# Substitutions in a minibinder against a YafO family toxin

Target, a type II toxin-antitoxin system YafO family toxin from Enterobacterales: MQLAIDIKCCDKLAADAEFAPFYQEFESYKRNSDRHARPTKTEQNEYASISALFGRDRANVDEEKPFLQKQEDLGHLHTKQHDSEWVDEDGDSLVQWECTSNSYIIYSYFVHASVRHYYVVDFIDDEAHASWDNQEAKMMWIQEAKAYRLTIQEAAA

Starting binder, 67 residues: MSEKDVVYVKLDEDARDLFERLKVEHGLSDRDAIIELAQHGGVKAVTEEEFLELWKKDDVDDFYVLN

Predicted structure:
Amino acid sequence: MQLAIDIKCCDKLAADAEFAPFYQEFESYKRNSDRHARPTKTEQNEYASISALFGRDRANVDEEKPFLQKQEDLGHLHTKQHDSEWVDEDGDSLVQWECTSNSYIIYSYFVHASVRHYYVVDFIDDEAHASWDNQEAKMMWIQEAKAYRLTIQEAAA
Amino acid sequence: MSEKDVVYVKLDEDARDLFERLKVEHGLSDRDAIIELAQHGGVKAVTEEEFLELWKKDDVDDFYVLN
Repeated sequence: MQLAIDIKCCDKLAADAEFAPFYQEFESYKRNSDRHARPTKTEQNEYASISALFGRDRANVDEEKPFLQKQEDLGHLHTKQHDSEWVDEDGDSLVQWECTSNSYIIYSYFVHASVRHYYVVDFIDDEAHASWDNQEAKMMWIQEAKAYRLTIQEAAA
Repeated sequence: MSEKDVVYVKLDEDARDLFERLKVEHGLSDRDAIIELAQHGGVKAVTEEEFLELWKKDDVDDFYVLN
């Protein structure tokens, strides 16, 4: 039996034509991934990414509001930038965990009624590391993720 | 306040895989899946301090916040 998965993004990003190819690749990447929210750090250190556009896929860390981000299982997925060097000396792909960038897709994950749900809340096309100092952005991610999750949980009741 | 209702649990490797299976294959909520796992072991309640330290070490996927 194929496991059910639902992937959506917030209205702002759904209207952004420049994001559409990243979103299509995100959908493919998560549909072809295992049954967890993201590959484990161990798996990412053993294998190259299944997508040429995506590297390190990691749970969000926030010393200020760790509980709120973990409640929504927020993560950030590194997206390839023009200057990314995701190959070794021999031209072979680096393992996924070593493929980092300054561009992120921010997403949440939850399981409800046997459906795995991903919800994309933000795309940061450059200077993404600065977002960890931006409490307003972090609260927006949490609020968007929570609102979406509650909508799904109430509709499926 | 919802903070008082929050429980932090750490799952060992086998328990983490079973936790996801219970939710995806059997439709259990996080809470009901943790209750089921507790009958089989591999679930450890952790303090807030332990959670914050593990959060910083990139080991966050081994643990869950329940309310």

The site has two main regions. The binder's first helix lies against target Leu3, His36, Tyr109, Val111 and Arg116. Its third helix and flanking strands meet target Val61, Pro66, Phe67 and Lys70, while an acidic binder loop faces target Arg38, Lys41 and Arg58.

All structures and all effects on binding are computational predictions, not measurements. Each round is compared with the parent, the best design up to that point.

## 1. K23Q

Evaluating K23Q suggests poorer binding to the target. Binder Lys23, in the first helix, packs against target Val111, and the variant has no reliably predicted pose. Lysine offers a long hydrocarbon stem to a nonpolar neighbor, and the shorter, neutral glutamine may be a poor replacement. The parent is kept.

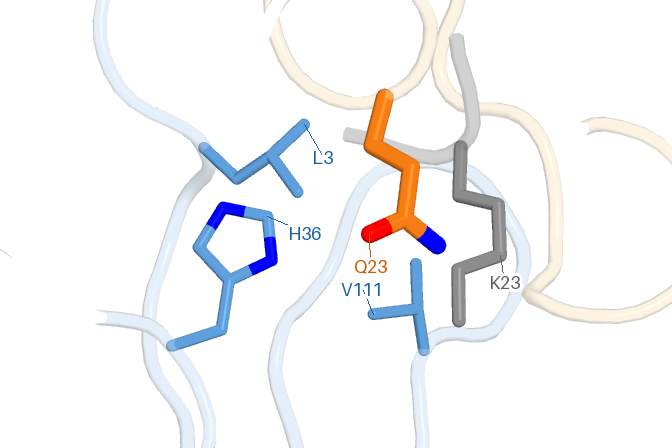
K23Q with target Leu3, His36 and Val111, showing the old side chain in gray, the new one in orange and target residues in blue. Throughout, dashed lines are the polar contacts of just the one model drawn; the description keeps to bonds found in a majority of the models.

## 2. V24L/V65Q

Engineered into the parent, V24L/V65Q is predicted to loosen binding. Binder Val24 sits against target Leu3, Val111 and Arg116, and its backbone hydrogen bonds to target Ser114. Binder Val65, in the third strand, rests on target Lys70. The variant cannot be placed with confidence. Leucine may crowd the first site, or glutamine may be too polar for the second, but the two effects cannot be separated.

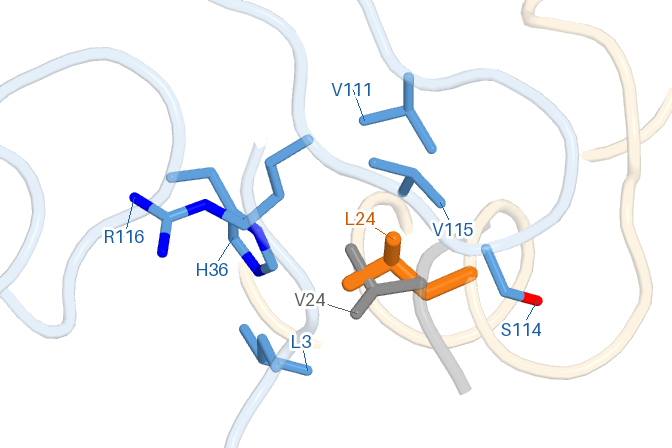
V24L with target Leu3, His36, Val111, Ser114 and Arg116.

## 3. D30K

The binder receives D30K, and the predicted outcome is an improvement in binding. Binder Asp30, in the second helix, has no consistent target contact, and lysine only grazes target Gln71. Elsewhere, binder Val6 gains packing on target Phe67, and binder Asp61 on target Arg38. The benefit is probably indirect, perhaps because reversing one charge on this acidic binder alters how it settles on the target. D30K is carried forward.

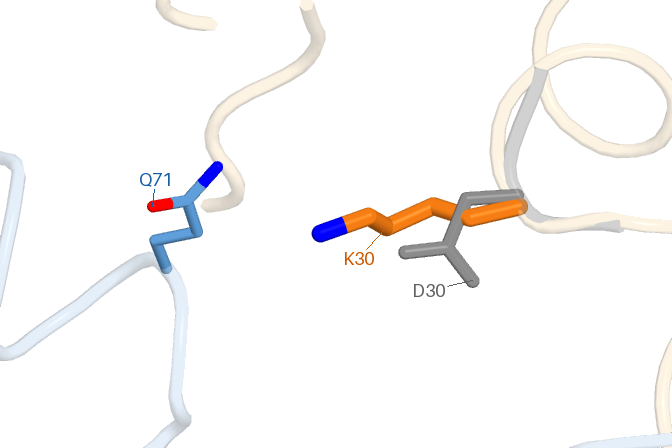
D30K with target Gln71.

## 4. Y8F/F63K

With Y8F/F63K, the modelled complex seems much more loosely bound. Binder Tyr8, in the first strand, packs against target Phe67, and the backbone of binder Phe63 hydrogen bonds to target Lys70. No dependable pose emerges for the variant. Phenylalanine keeps the ring at position 8 but lacks the hydroxyl, while lysine at 63 replaces an aromatic group with a positive charge near a target lysine. Either could be responsible.

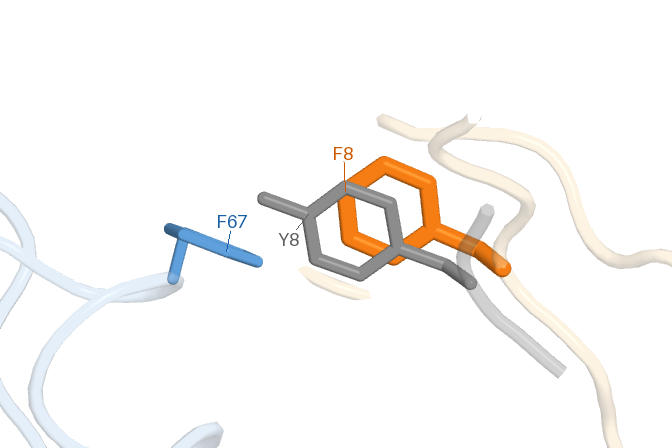
Y8F with target Phe67, the variant laid onto the earlier design's pose.

## 5. K23F/D61Q

Evaluating K23F/D61Q suggests much poorer binding. In the parent, binder Lys23 contacts target Val111, and binder Asp61 packs and forms a salt bridge with target Arg38, although it also lies near the like-charged target Asp73. The variant's placement is uncertain. Glutamine cannot keep the salt bridge, and a rigid ring may not fit where the flexible lysine lies, but neither substitution is tested alone.

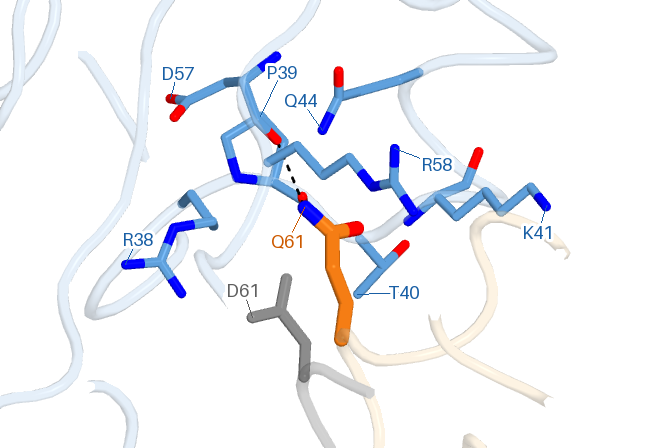
D61Q with target Arg38, Thr40, Lys41 and Arg58.

## 6. D17F/W55I

Introduced into the parent, D17F/W55I is predicted to loosen binding greatly. Binder Asp17, in the first helix, hydrogen bonds to target His36, and binder Trp55, in the third, covers target Asn60, Val61 and Asp62. The prediction settles on no trustworthy pose. A phenylalanine side chain cannot make that hydrogen bond, and β-branched isoleucine is less suited to a helix. The result does not show that either original residue is essential.

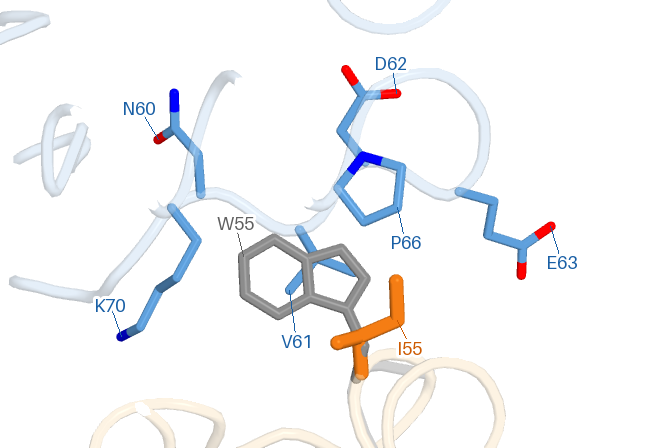
W55I with target Asn60, Val61, Asp62, Glu63, Pro66 and Lys70.

## 7. N67H

The binder receives N67H, and the computed outcome is a decline in binding. The binder's C-terminal Asn67 brushes target Gln71, whereas histidine makes no lasting contact. Binder Asp61 also moves away from target Asp73, which should if anything relieve repulsion. These small changes do not explain the decline, and the parent stands.

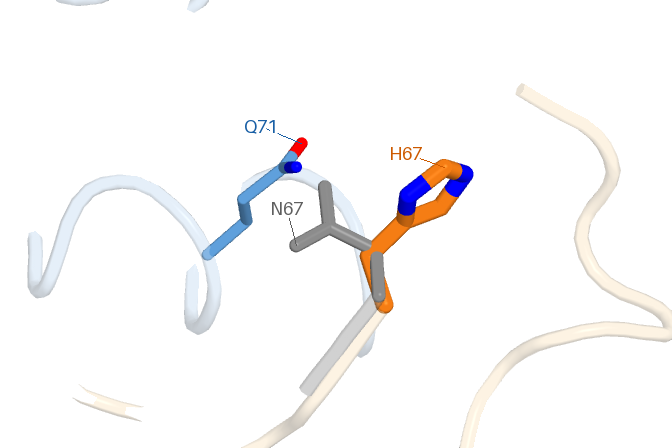
N67H with target Gln71.

## 8. D58E

With D58E, the modelled complex seems more tightly bound. Binder Asp58, in the acidic loop, forms a salt bridge with target Arg58, but the longer glutamate finds no regular partner. Binder Trp55 loses its contact with target Asp62, and binder Lys56 loses both its packing and its salt bridge with target Glu63. Since the changes are all losses, the contacts do not account for the gain, though these salt bridges appear dispensable. D58E joins D30K in the parent.

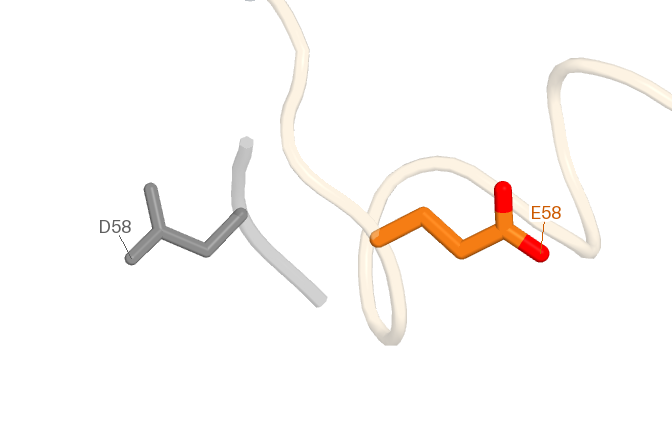
D58E with the old binder laid onto the new pose and no target residue close enough to draw.

## 9. N67H

Evaluating N67H on the new parent suggests poorer binding. Binder Asn67 now rests on target Phe67. Histidine instead packs against and hydrogen bonds to target Gln71, while binder Asp61 loses contact with target Ala59. The new hydrogen bond may be worth less than the packing given up, as is common for exposed polar groups at a chain end.

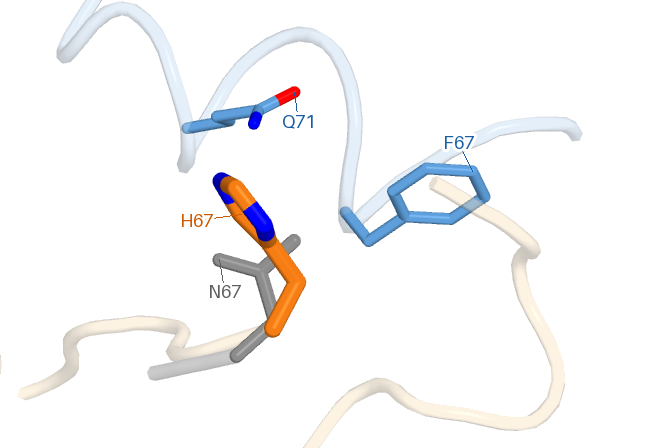
N67H with target Phe67 and Gln71.

## 10. K23Q

Engineered into the current parent, K23Q is predicted to loosen binding. Binder Gln23 still touches target Val111, and binder Phe51 gains contact with target Lys70. However, binder Glu20 loses its packing on target Tyr109, and binder Asp61 its packing on target Ala59. Together with round 1, this suggests that touching Val111 is not enough. Lysine's length or charge may help to position the neighboring Glu20, one helical turn away.

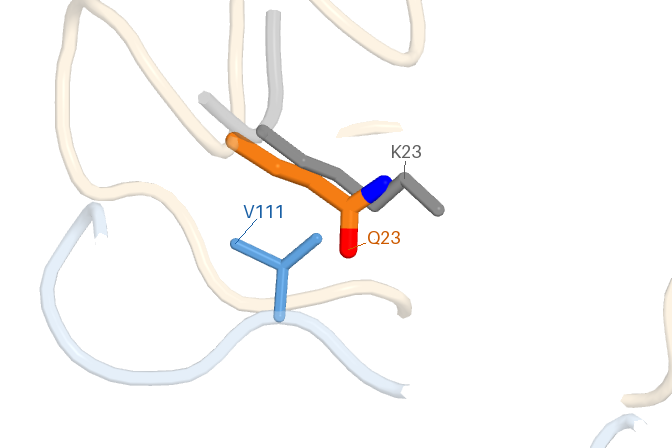
K23Q with target Val111.

## 11. V24Y

The binder receives V24Y, and the predicted outcome is a large decline in binding. Binder Val24 fits among target Leu3, Val111 and Arg116, with its backbone bonded to target Ser114. With tyrosine, the binder has no convincing pose. The likely cause is a ring too large for this recess, a reading also consistent with the leucine-containing variant of round 2.

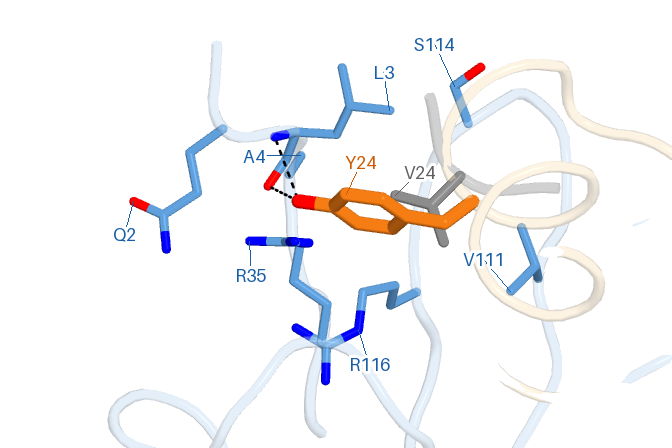
V24Y with target Leu3, Arg35, Val111, Ser114 and Arg116.

## 12. W55A/N67H

With W55A/N67H, the modelled complex seems more tightly bound. Binder Trp55 contacts target Val61 and Glu63, and alanine keeps only Val61. Binder His67 rests on target Phe67, as asparagine does in the parent. Binder Gly27 gains a backbone hydrogen bond to target Ser114, binder Phe51 packs on target Lys70, and binder Asp59 hydrogen bonds to the backbone of target Lys41. Binder Asp61 loses contact with target Ala59.

N67H alone is unfavorable on this same parent in round 9, so W55A makes the difference, at least alongside His67. A small, helix-favoring residue may let the binder seat more closely. The isoleucine of round 6 is bulkier and is accompanied by D17F, so it does not contradict this view. Both substitutions are carried forward.

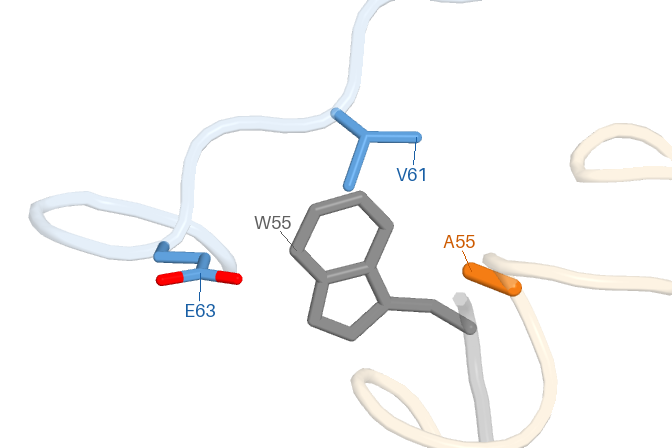
W55A with target Val61 and Glu63.

## 13. V60F/D61Y

Evaluating V60F/D61Y suggests much poorer binding. Binder Val60 packs on target Ala59 and Val61, with a backbone hydrogen bond to target Lys70, whereas phenylalanine lies against target Thr40. Binder Tyr61 takes over the backbone bond to Lys70 and packs on it, but the salt bridge from Asp61 to target Arg38 is gone.

The disturbance spreads. Binder Tyr8 and Gly27 lose hydrogen bonds to target Phe67 and Ser114, and binder Glu48 leaves target Pro66. New packing of binder Arg16 on target His36 and Thr40, and of binder Lys56 on target Glu63, does not compensate. The two rings together appear to rearrange the loop and shift the binder.

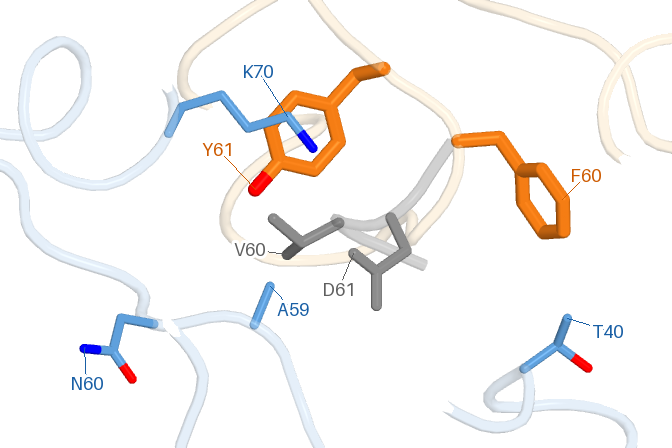
V60F/D61Y with target Thr40, Ala59, Asn60 and Lys70, the old binder laid onto the new pose.

## 14. R16K

Introduced into the parent, R16K is predicted to loosen binding. Binder Arg16, in the first helix, lightly touches target His36, Arg38 and Thr40. Lysine skims only His36 and Thr40, and the backbone bond from binder Gly27 to target Ser114 disappears. Charge is conserved, so arginine's reach or flat guanidinium group may help to steady the helix, although such faint contacts are weak evidence.

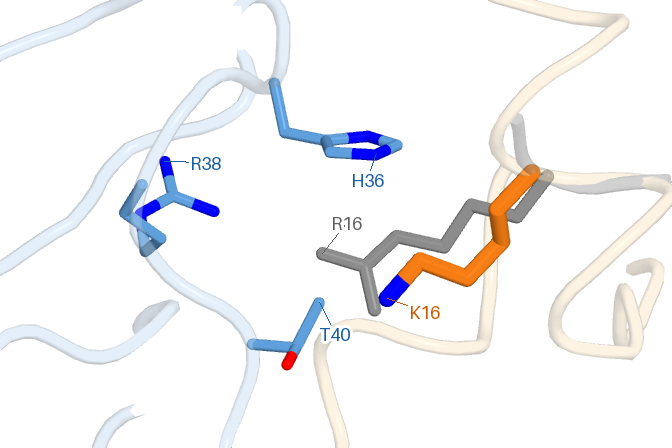
R16K with target His36, Arg38 and Thr40.

## 15. L52M

The binder receives L52M, and the computed outcome is a large decline in binding. At this position in the binder's third helix, both leucine and methionine pack against target Glu63 and Pro66, so the contacts do not explain the result. One possibility is that branched leucine fits the surface more snugly than the flexible, unbranched methionine.

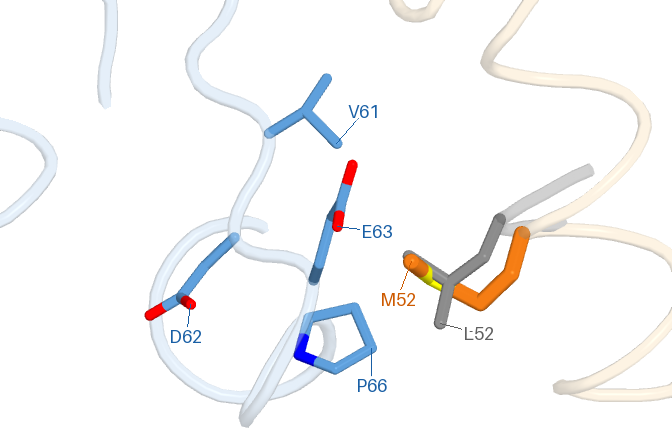
L52M with target Val61, Asp62, Glu63 and Pro66.

## 16. F51V

With F51V, the modelled complex seems far more loosely bound. Binder Phe51 spans target Pro66 and Lys70, while valine reaches only Pro66. Binder His67 also loses its contact with target Phe67. An aromatic ring packs well against both a proline ring and a lysine stem, and valine is probably too small to bridge them.

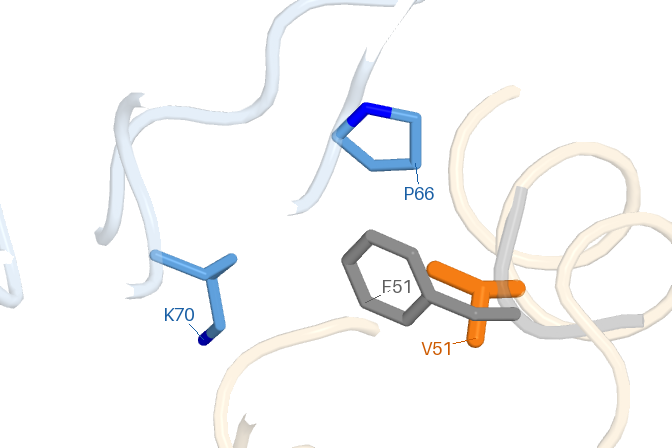
F51V with target Pro66 and Lys70.

## 17. E48Y

Evaluating E48Y suggests much poorer binding. Binder Glu48, in the third helix, lies against target Pro66. Tyrosine keeps that contact and adds a hydrogen bond to the backbone of target Glu63. However, binder Tyr8 loses its packing on target Phe67, binder Phe51 leaves target Lys70, and binder Gly27 loses its bond to target Ser114. The ring seems to win a local interaction by displacing the binder from others.

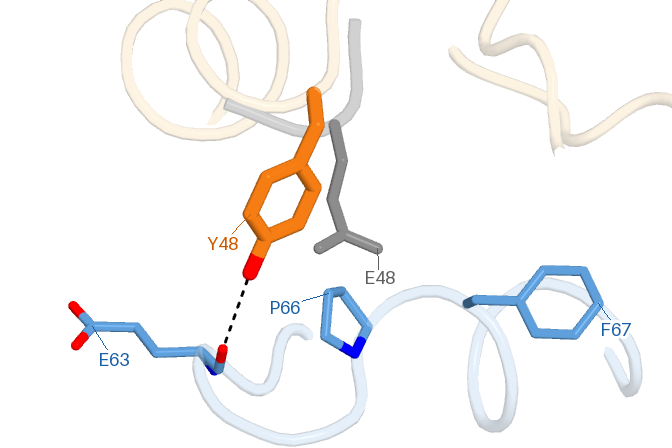
E48Y with target Glu63, Pro66 and Phe67.

## The final design

The best design comes from round 12 and carries D30K/W55A/D58E/N67H. It is predicted to bind far better than the starting binder, and its interface is modelled with confidence.

Final sequence: MSEKDVVYVKLDEDARDLFERLKVEHGLSKRDAIIELAQHGGVKAVTEEEFLELAKKEDVDDFYVLH

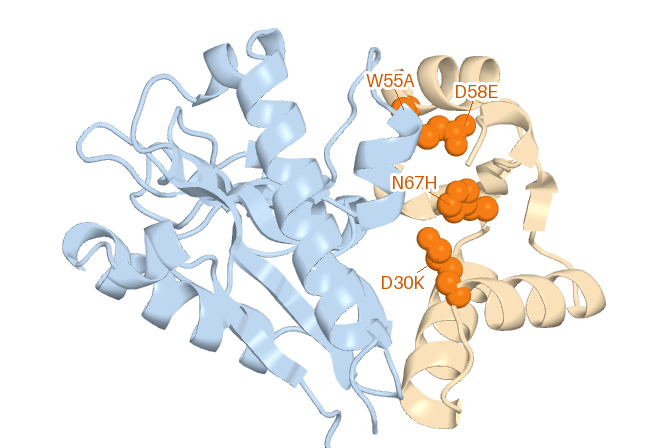
The whole final complex, with the target in pale blue, the binder in pale orange and side chains that differ from the start as orange spheres.

## What the target wants from a binder

Along the binder's first helix, the predictions favor a compact valine at 24 against target Leu3, Val111 and Arg116, lysine over glutamine at 23, and arginine over lysine at 16. In the final model, binder Glu20 hydrogen bonds to target Tyr109, binder Glu25 pairs with target Arg35, and the backbones of binder Val24 and Gly27 bond to target Ser114.

Along the binder's third helix, they favor aromatic Phe51 across target Pro66 and Lys70, branched Leu52 against target Glu63 and Pro66, glutamate over tyrosine at 48, and a small alanine at 55 facing target Val61. Binder Val6, Tyr8, Val65 and His67 gather around target Phe67, although histidine shows no benefit of its own.

In the binder's acidic loop, the predictions favor retaining Val60 and the Asp61 salt bridge to target Arg38, with the caution that both are changed only in pairs. Lys30 and Glu58 are favored despite making little or no contact.

The predictions disfavor a large ring at binder position 24 or 48, paired rings at 60 and 61, valine at 51 and methionine at 52. They also give little reason to pursue a new hydrogen bond or preserve every salt bridge when doing so disturbs the packing that seats the two helices.